The binder, a nanobody, covers a patch on a GntR family transcriptional regulator from Actinomycetes: an N-terminal strand, the end of a nearby helix and the adjoining loops.

Target sequence: MQIVVDHDATEPPYEQVRRQVAAQAADGTLGPGARIPTVRALADTLGLAVNTVAKAYRVLEAEGVVETLGRRGTFIRSRTLTPDASEAAGTAADAYVAQLRRLGLARSEAIRLIEDRWP

Starting binder: QVQLVESGGGLVQPGGSLRLSCAASGFTFSKSQMTWVRQAPGKGPEWIATIYISGSAGYDDSTKGRFTISRDNAKNTLYLQMTSLKPEDTALYYCAKYKGYVYNPTPELIAYRGPGTQVTVSS

Modelled complex:
């Protein structure tokens, strides 16, 4: 991911960040599942207030460009998923996690099994 | 008008040290992200290090631990301390600035640079 912010431009800094992340997600530079920096790390590098970057990330999430997975961070979401397809994928993931936990398998094993079976 | 002038290059033996300086003028130095880039003959430009306005810094893996970027905002001067120099460090070294602030900077985004200072590492 590469972001350029010009503090002298008329475009607000949060929109400059939002627009560039969205464009890179749309053109495939940031693929589905790619992790993007924390709000704090990006704000420090760009010389922006934390709340400015947080606003950009909130708008991106509302637009369906990214999703925040708790302490795991923020990730690029597929823009081709319908609400129904997104819900179905979530349900399947929940069932997979539940079954592996019943078998006593750790998170690292769950990830490895997906990697081994993905074509 | 942005002006960047590098100095401190020269001929040095392998394992030696040099400190490069960059005198900056024509902009608010303390509010600027500053970068060192180098270019060896026949090669493209190579990013070395960036110092952010917070004072934190990022380094290319090939020079990490040997090179240290720093700044003196009172003197409007950027520095690159180089140690354990190798023949492959031979290049023209540039002080550089972007038009804004850049996350994950690359040499093609540079808006301003100086004429450079030559570093030659040879036995």
């Amino acid at each position: 991911m590469q972001i350029v912010v010009d503090h002298d431009a008329t475009e607000p800094p949060y929109e400059q960040v939002r627009r560039q992340v969205a464009a890179q997600a749309a053109d495939g530079t940031l693929g589905p599942g790619a992790r993007i920096p924390t709000v704090r790390a990006l704000a420090d590098t760009l010389g922006l207030a934390v709340n400015t970057v947080a606003k950009a990330y909130r708008v991106l999430e509302a637009e369906g460009v990214v999703e925040t997975l708790g302490r795991r961070g923020t990730f690029i979401r597929s823009r081709t998923l319908t609400p129904d397809a997104s819900e179905a994928a979530g349900t399947a993931a929940d069932a997979y996690v539940a079954q592996l936990r019943r078998l006593g398998l750790a998170r690292s094993e769950a990830i490895r099994l997906i990697e081994d079976r993905w074509p | 008008q942005v002006q960047l002038v590098e100095s401190g290059g020269g001929l040095v033996q392998p394992g030696g040290s040099l400190r490069l300086s960059c005198a900056a003028s024509g902009f608010t130095f303390s509010k600027s992200q500053m970068t060192w880039v180098r270019q060896a003959p026949g090669k493209g430009p190579e990013w070395i290090a960036t110092i952010y306005i917070s004072g934190s810094a990022g380094y290319d893996d090939s020079t990490k631990g040997r090179f240290t970027i720093s700044r003196d905002n009172a003197k409007n001067t950027l520095y690159l301390q180089m140690t354990s120099l190798k023949p492959e460090d031979t290049a023209l070294y540039y002080c550089a600035k972007y038009k804004g602030y850049v996350y994950n900077p690359t040499p093609e985004l540079i808006a301003y640079r100086g004429p450079g200072t030559q570093v030659t590492v040879s036995s």

All structures and outcomes here are computed, with nothing measured in a lab. Numbering runs sequentially along each chain rather than by an antibody scheme. Each design makes one swap in the template, the best binder so far.

## Design 1

What happens to affinity with V to I at position 102?

Prediction: Affinity falls sharply.

In the binder's CDR3 loop, V102 rests against target V4. Isoleucine adds just one carbon, yet no reliable bound structure emerges, so space here may be tight. The template keeps valine.

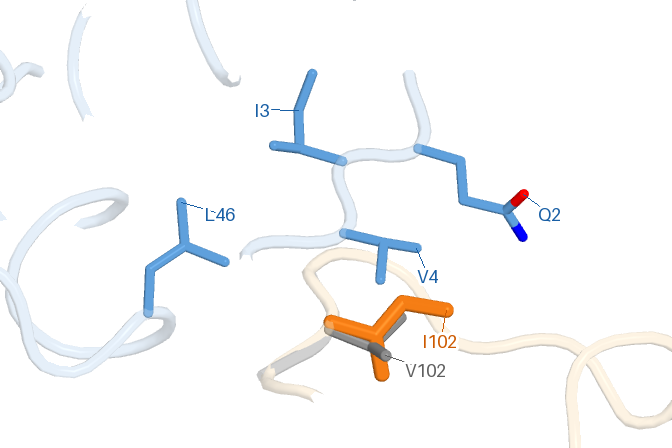
V to I at position 102 near target Q2, I3, V4 and L46, with the old side chain gray, the new one orange and target residues blue. Throughout, dashed lines are the polar contacts of just the one model drawn; the text goes by what most predictions agree on, which may be fewer bonds.

## Design 2

Is Y to F at position 103 a good or bad idea for binding?

Prediction: Bad idea; binding drops steeply.

CDR3's Y103 nestles among target M1, P37, L42, T45 and L46, and its backbone hydrogen-bonds to that of target I3. Phenylalanine lacks only the hydroxyl, but the binder's placement becomes uncertain. The contacts do not explain why. Tyrosine stays.

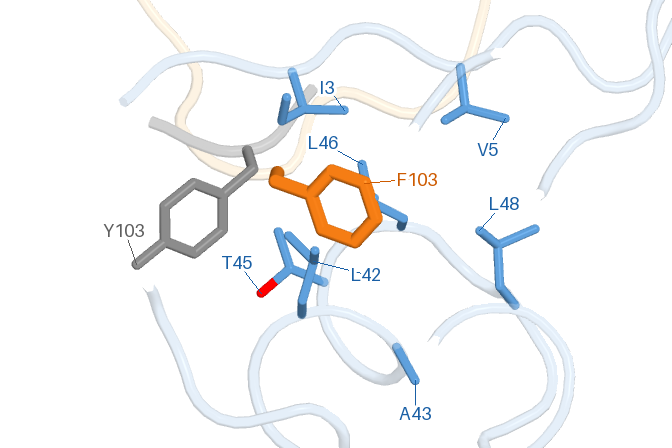
Y to F at position 103, overlaid on the template's pose near target I3, L42, T45 and L46.

## Design 3

Does Y to V at position 103 help or hurt?

Prediction: It hurts badly.

No dependable binding arrangement appears. Valine is hydrophobic, but probably too short to span the largely nonpolar patch that tyrosine covers. The swap is dropped.

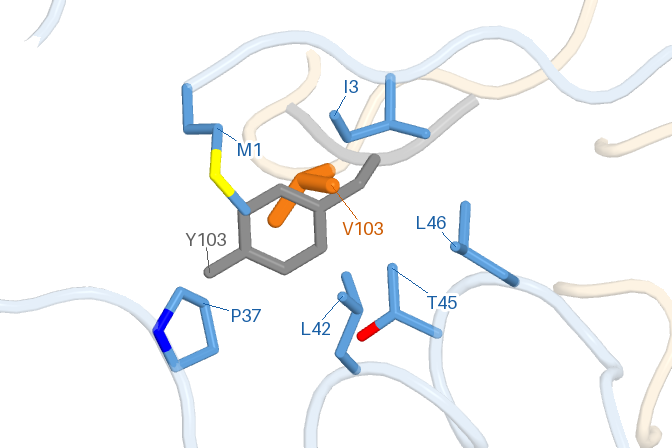
Y to V at position 103, with target M1, P37, L42 and L46.

## Design 4

Which direction does binding move with I to L at position 53?

Prediction: Nowhere; it stays about flat.

I53, in CDR2, leans on target G47, whereas leucine makes no lasting contact. That touch seems to contribute little. The template retains isoleucine.

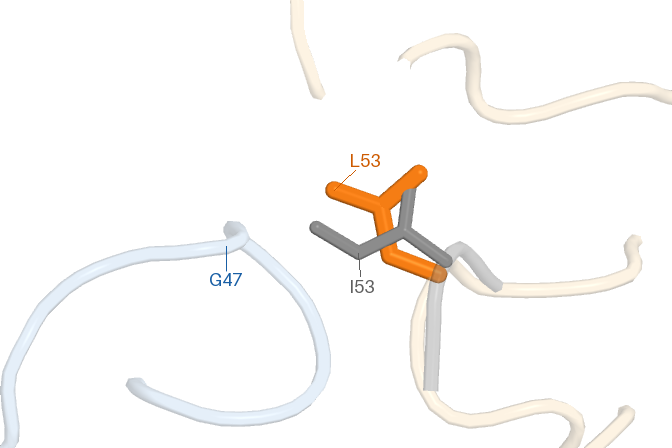
I to L at position 53, with target G47.

## Design 5

What's the binding verdict on S to G at position 54?

Prediction: Unfavorable, with much weaker binding.

CDR2's S54 hydrogen-bonds to target D44. With glycine, the complex cannot be modelled with confidence. Losing the hydroxyl, loosening the loop or both could be responsible. Serine stays.

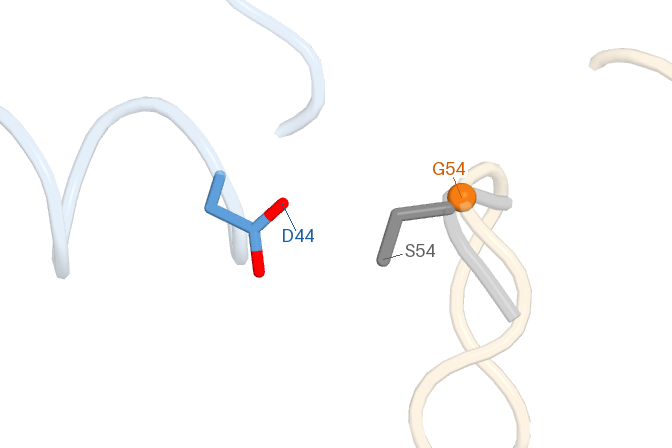
S to G at position 54, with target D44.

## Design 6

What happens to affinity with Y to T at position 52?

Prediction: Affinity rises.

CDR2's Y52 lies against target T45, while threonine only grazes target D44 and T45. Elsewhere, binder L109 gains contact with target V4. A smaller side chain beside the helix may let the binder settle better. This design becomes the template.

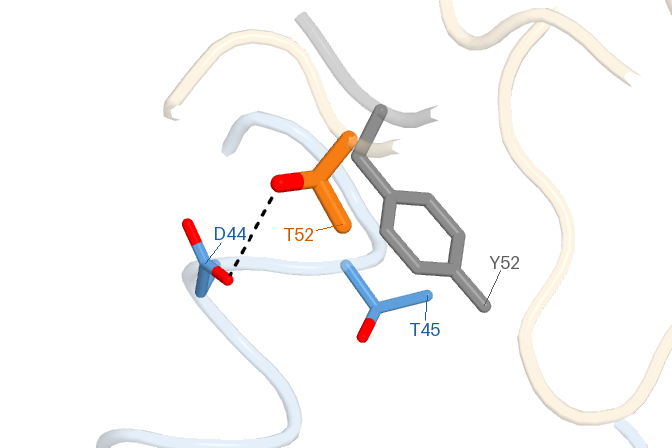
Y to T at position 52, with target D44 and T45.

## Design 7

With T52 in the template, is Y to V at position 103 a good or bad idea?

Prediction: Bad idea; binding drops a long way.

Tyrosine still covers the patch around target L42 and L46, and valine again leaves the binder without a convincing placement. The CDR2 change does not appear to compensate, so Y103 remains.

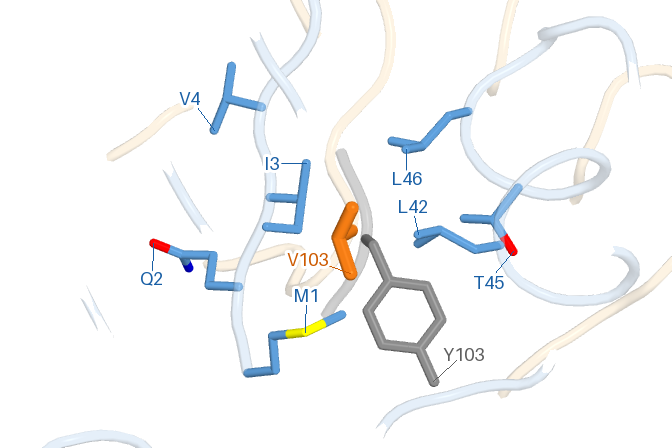
Y to V at position 103, overlaid on the template's pose near target M1, I3, L42 and L46.

## Design 8

Does V to I at position 102 help or hurt in this template?

Prediction: It hurts.

This time isoleucine has a defined position, keeping valine's contact with target V4 and also reaching target Q2. However, binder L109 loses its contact with V4, suggesting that the added bulk disturbs neighboring packing. Valine is kept.

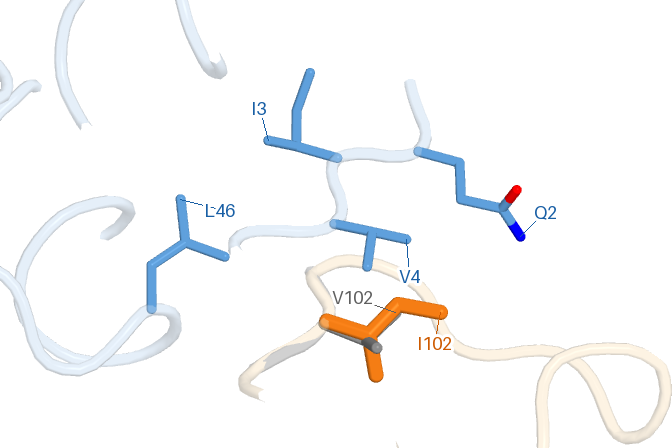
V to I at position 102, with target Q2, I3, V4 and L46.

## Design 9

Which direction does binding move with Y to N at position 103?

Prediction: Steeply downward.

Asparagine keeps the backbone pairing, adds hydrogen bonds to the backbone of target M1 and I3, and touches target I3, L42 and L46. Tyrosine's packing against target M1, P37 and T45 disappears. Binder N104 and T106 also lose hydrogen bonds to target M1 and Q2, respectively, and binder L109 leaves target V4. The new bonds apparently cannot repay these losses, and the template stands.

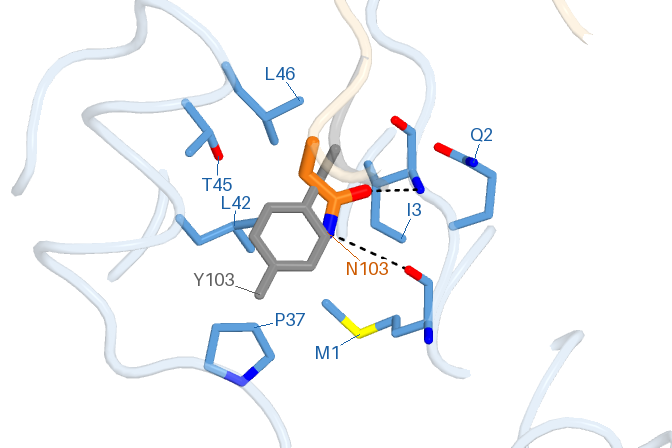
Y to N at position 103, with target M1, I3, P37, L42 and L46.

## Design 10

What's the binding verdict on N to S at position 104?

Prediction: Unfavorable, with far weaker binding.

CDR3's N104 hydrogen-bonds to the backbone of target M1, while its own backbone bonds to target Q2. The shorter serine does both too, leaving the drop unexplained. Asparagine stays.

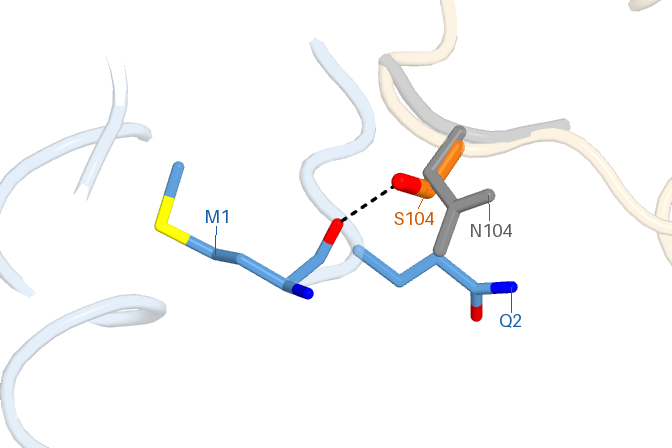
N to S at position 104, with target M1 and Q2.

## Design 11

What happens to affinity with G to R at position 100?

Prediction: Affinity falls greatly.

CDR3's G100 skims target V5 and D6. Arginine presses against target V4 and D6 without forming a salt bridge, and binder L109 loses target Q2 and V4. The loop may need glycine's small size or flexibility. The swap is discarded.

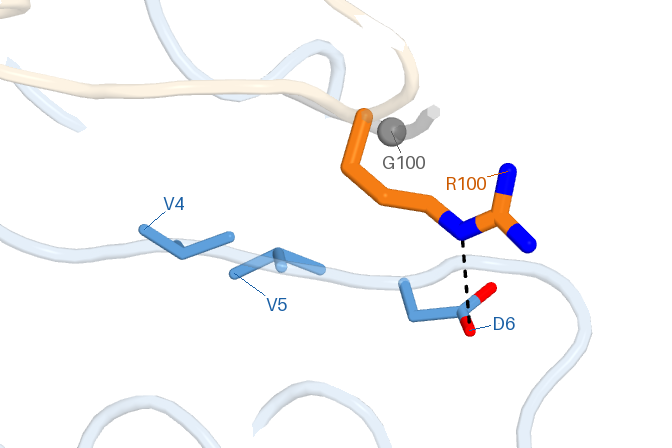
G to R at position 100, with target V4, V5 and D6.

## Design 12

Is Y to L at position 103 a good or bad idea for binding?

Prediction: Bad idea; binding drops heavily.

Where tyrosine bridges the target's strand and helix, leucine yields no trustworthy complex. Taken with the other swaps here, this suggests that hydrophobicity alone is insufficient and that both ring and hydroxyl matter. Y103 is retained.

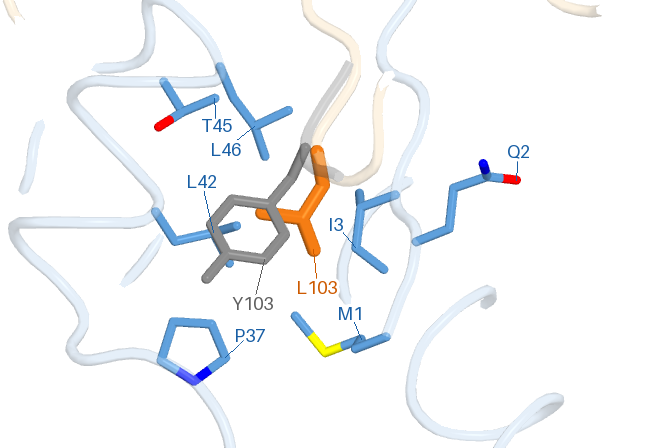
Y to L at position 103, overlaid on the template's pose near target M1, P37, L42 and L46.

## Design 13

Does K to E at position 99 help or hurt?

Prediction: It hurts a great deal.

CDR3's K99 lightly contacts the negatively charged target D6. With glutamate, where the binder sits becomes unclear, plausibly because like charges repel. Lysine stays.

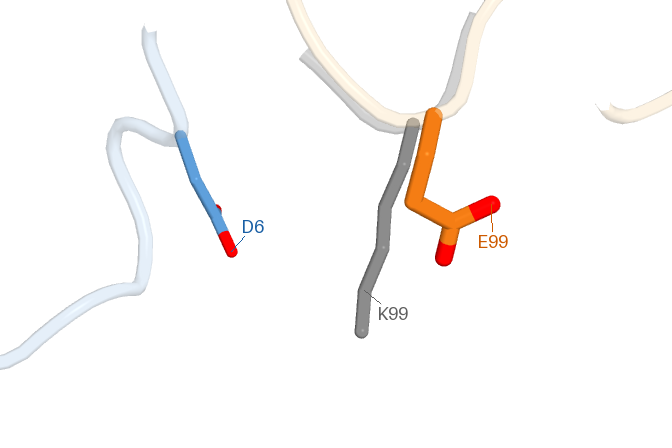
K to E at position 99, with target D6.

## Design 14

Which direction does binding move with G to Y at position 58?

Prediction: Upward.

CDR2's G58 has no consistent contact with the target. Tyrosine just reaches target D44 and T45, while binder L109 loses target V4. The ring might shield the interface's edge or support the loop, but such faint contacts do not settle the cause. Y58 joins T52 in the template.

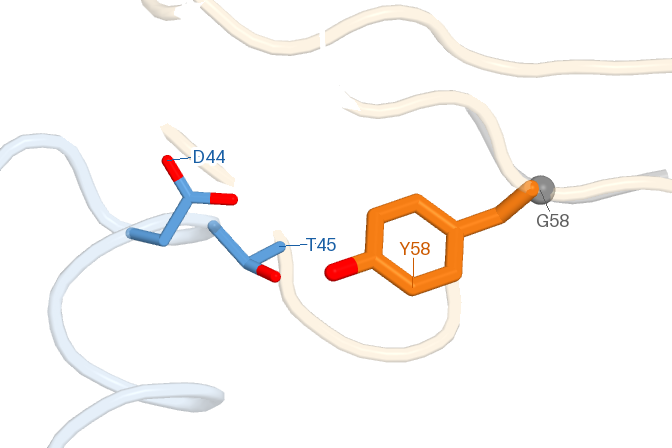
G to Y at position 58, with target D44 and T45.

## Design 15

What's the binding verdict on T to N at position 52?

Prediction: Indifferent, with no real change.

In the current template, T52 both hydrogen-bonds to target D44 and rests against it. Asparagine keeps the bond and shifts its packing to target T45. Either small polar residue seems suitable, and threonine carries forward.

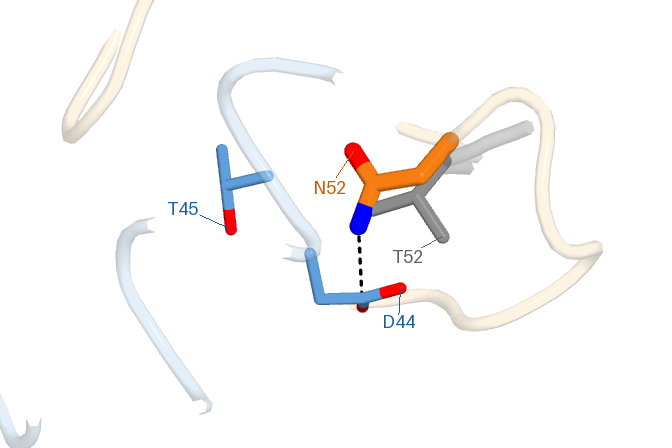
T to N at position 52, with target D44 and T45.

## Design 16

What happens to affinity with Y to F at position 101?

Prediction: Affinity rises.

At this CDR3 position, both residues pair backbones with target V5 and lie against target H7, L46 and G47. The unchanged contacts offer no explanation, though a ring without a hydroxyl may be easier to bury. The swap is kept.

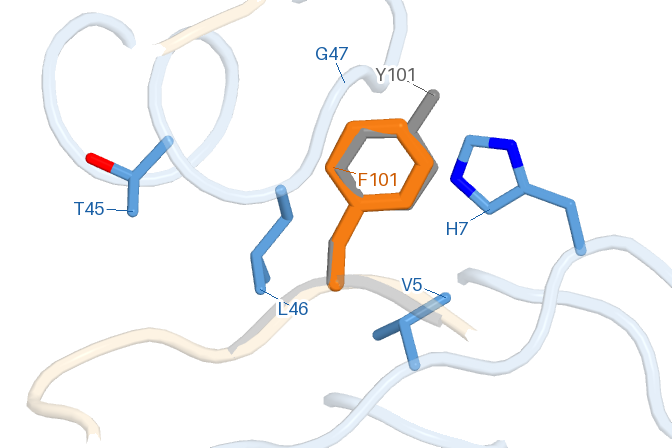
Y to F at position 101, with target V5, H7, L46 and G47.

## What this target wants

Design 16 is the best overall and is predicted to bind far better than the start. It carries Y to T at position 52, G to Y at position 58 and Y to F at position 101.

Final binder: QVQLVESGGGLVQPGGSLRLSCAASGFTFSKSQMTWVRQAPGKGPEWIATITISGSAYYDDSTKGRFTISRDNAKNTLYLQMTSLKPEDTALYYCAKYKGFVYNPTPELIAYRGPGTQVTVSS

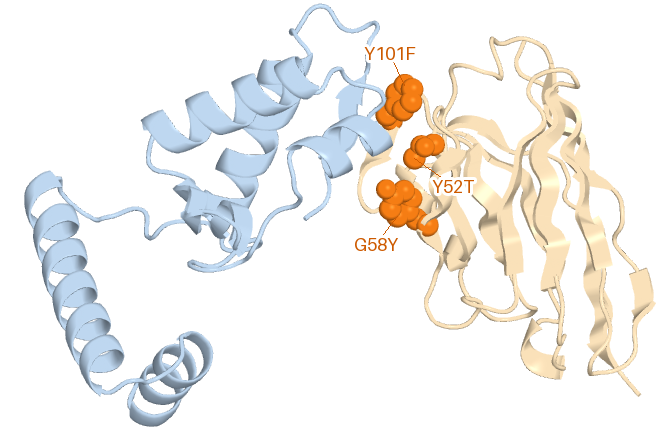
The final complex, with the target pale blue, the binder pale orange and side chains that differ from the start as orange spheres.

The predictions favor a CDR3 that pairs backbones with the target's strand, with phenylalanine at 101, valine at 102 and tyrosine at 103 supplying the packing. Around them, they favor glycine at 100, asparagine at 104 and lysine at 99, which forms a salt bridge with target D6 in the final model. Binder T106 and L109 also contact target Q2, but were never swapped.

In CDR2, the predictions favor tyrosine at 58 and small polar side chains around target D44, which hydrogen-bonds to binder T52, S54 and the untested S56. Position 52 also accepts asparagine, and 53 takes isoleucine or leucine.

They argue against replacing binder Y103, adding bulk at 100 or 102, shortening N104, removing the S54 side chain or placing a negative charge at 99.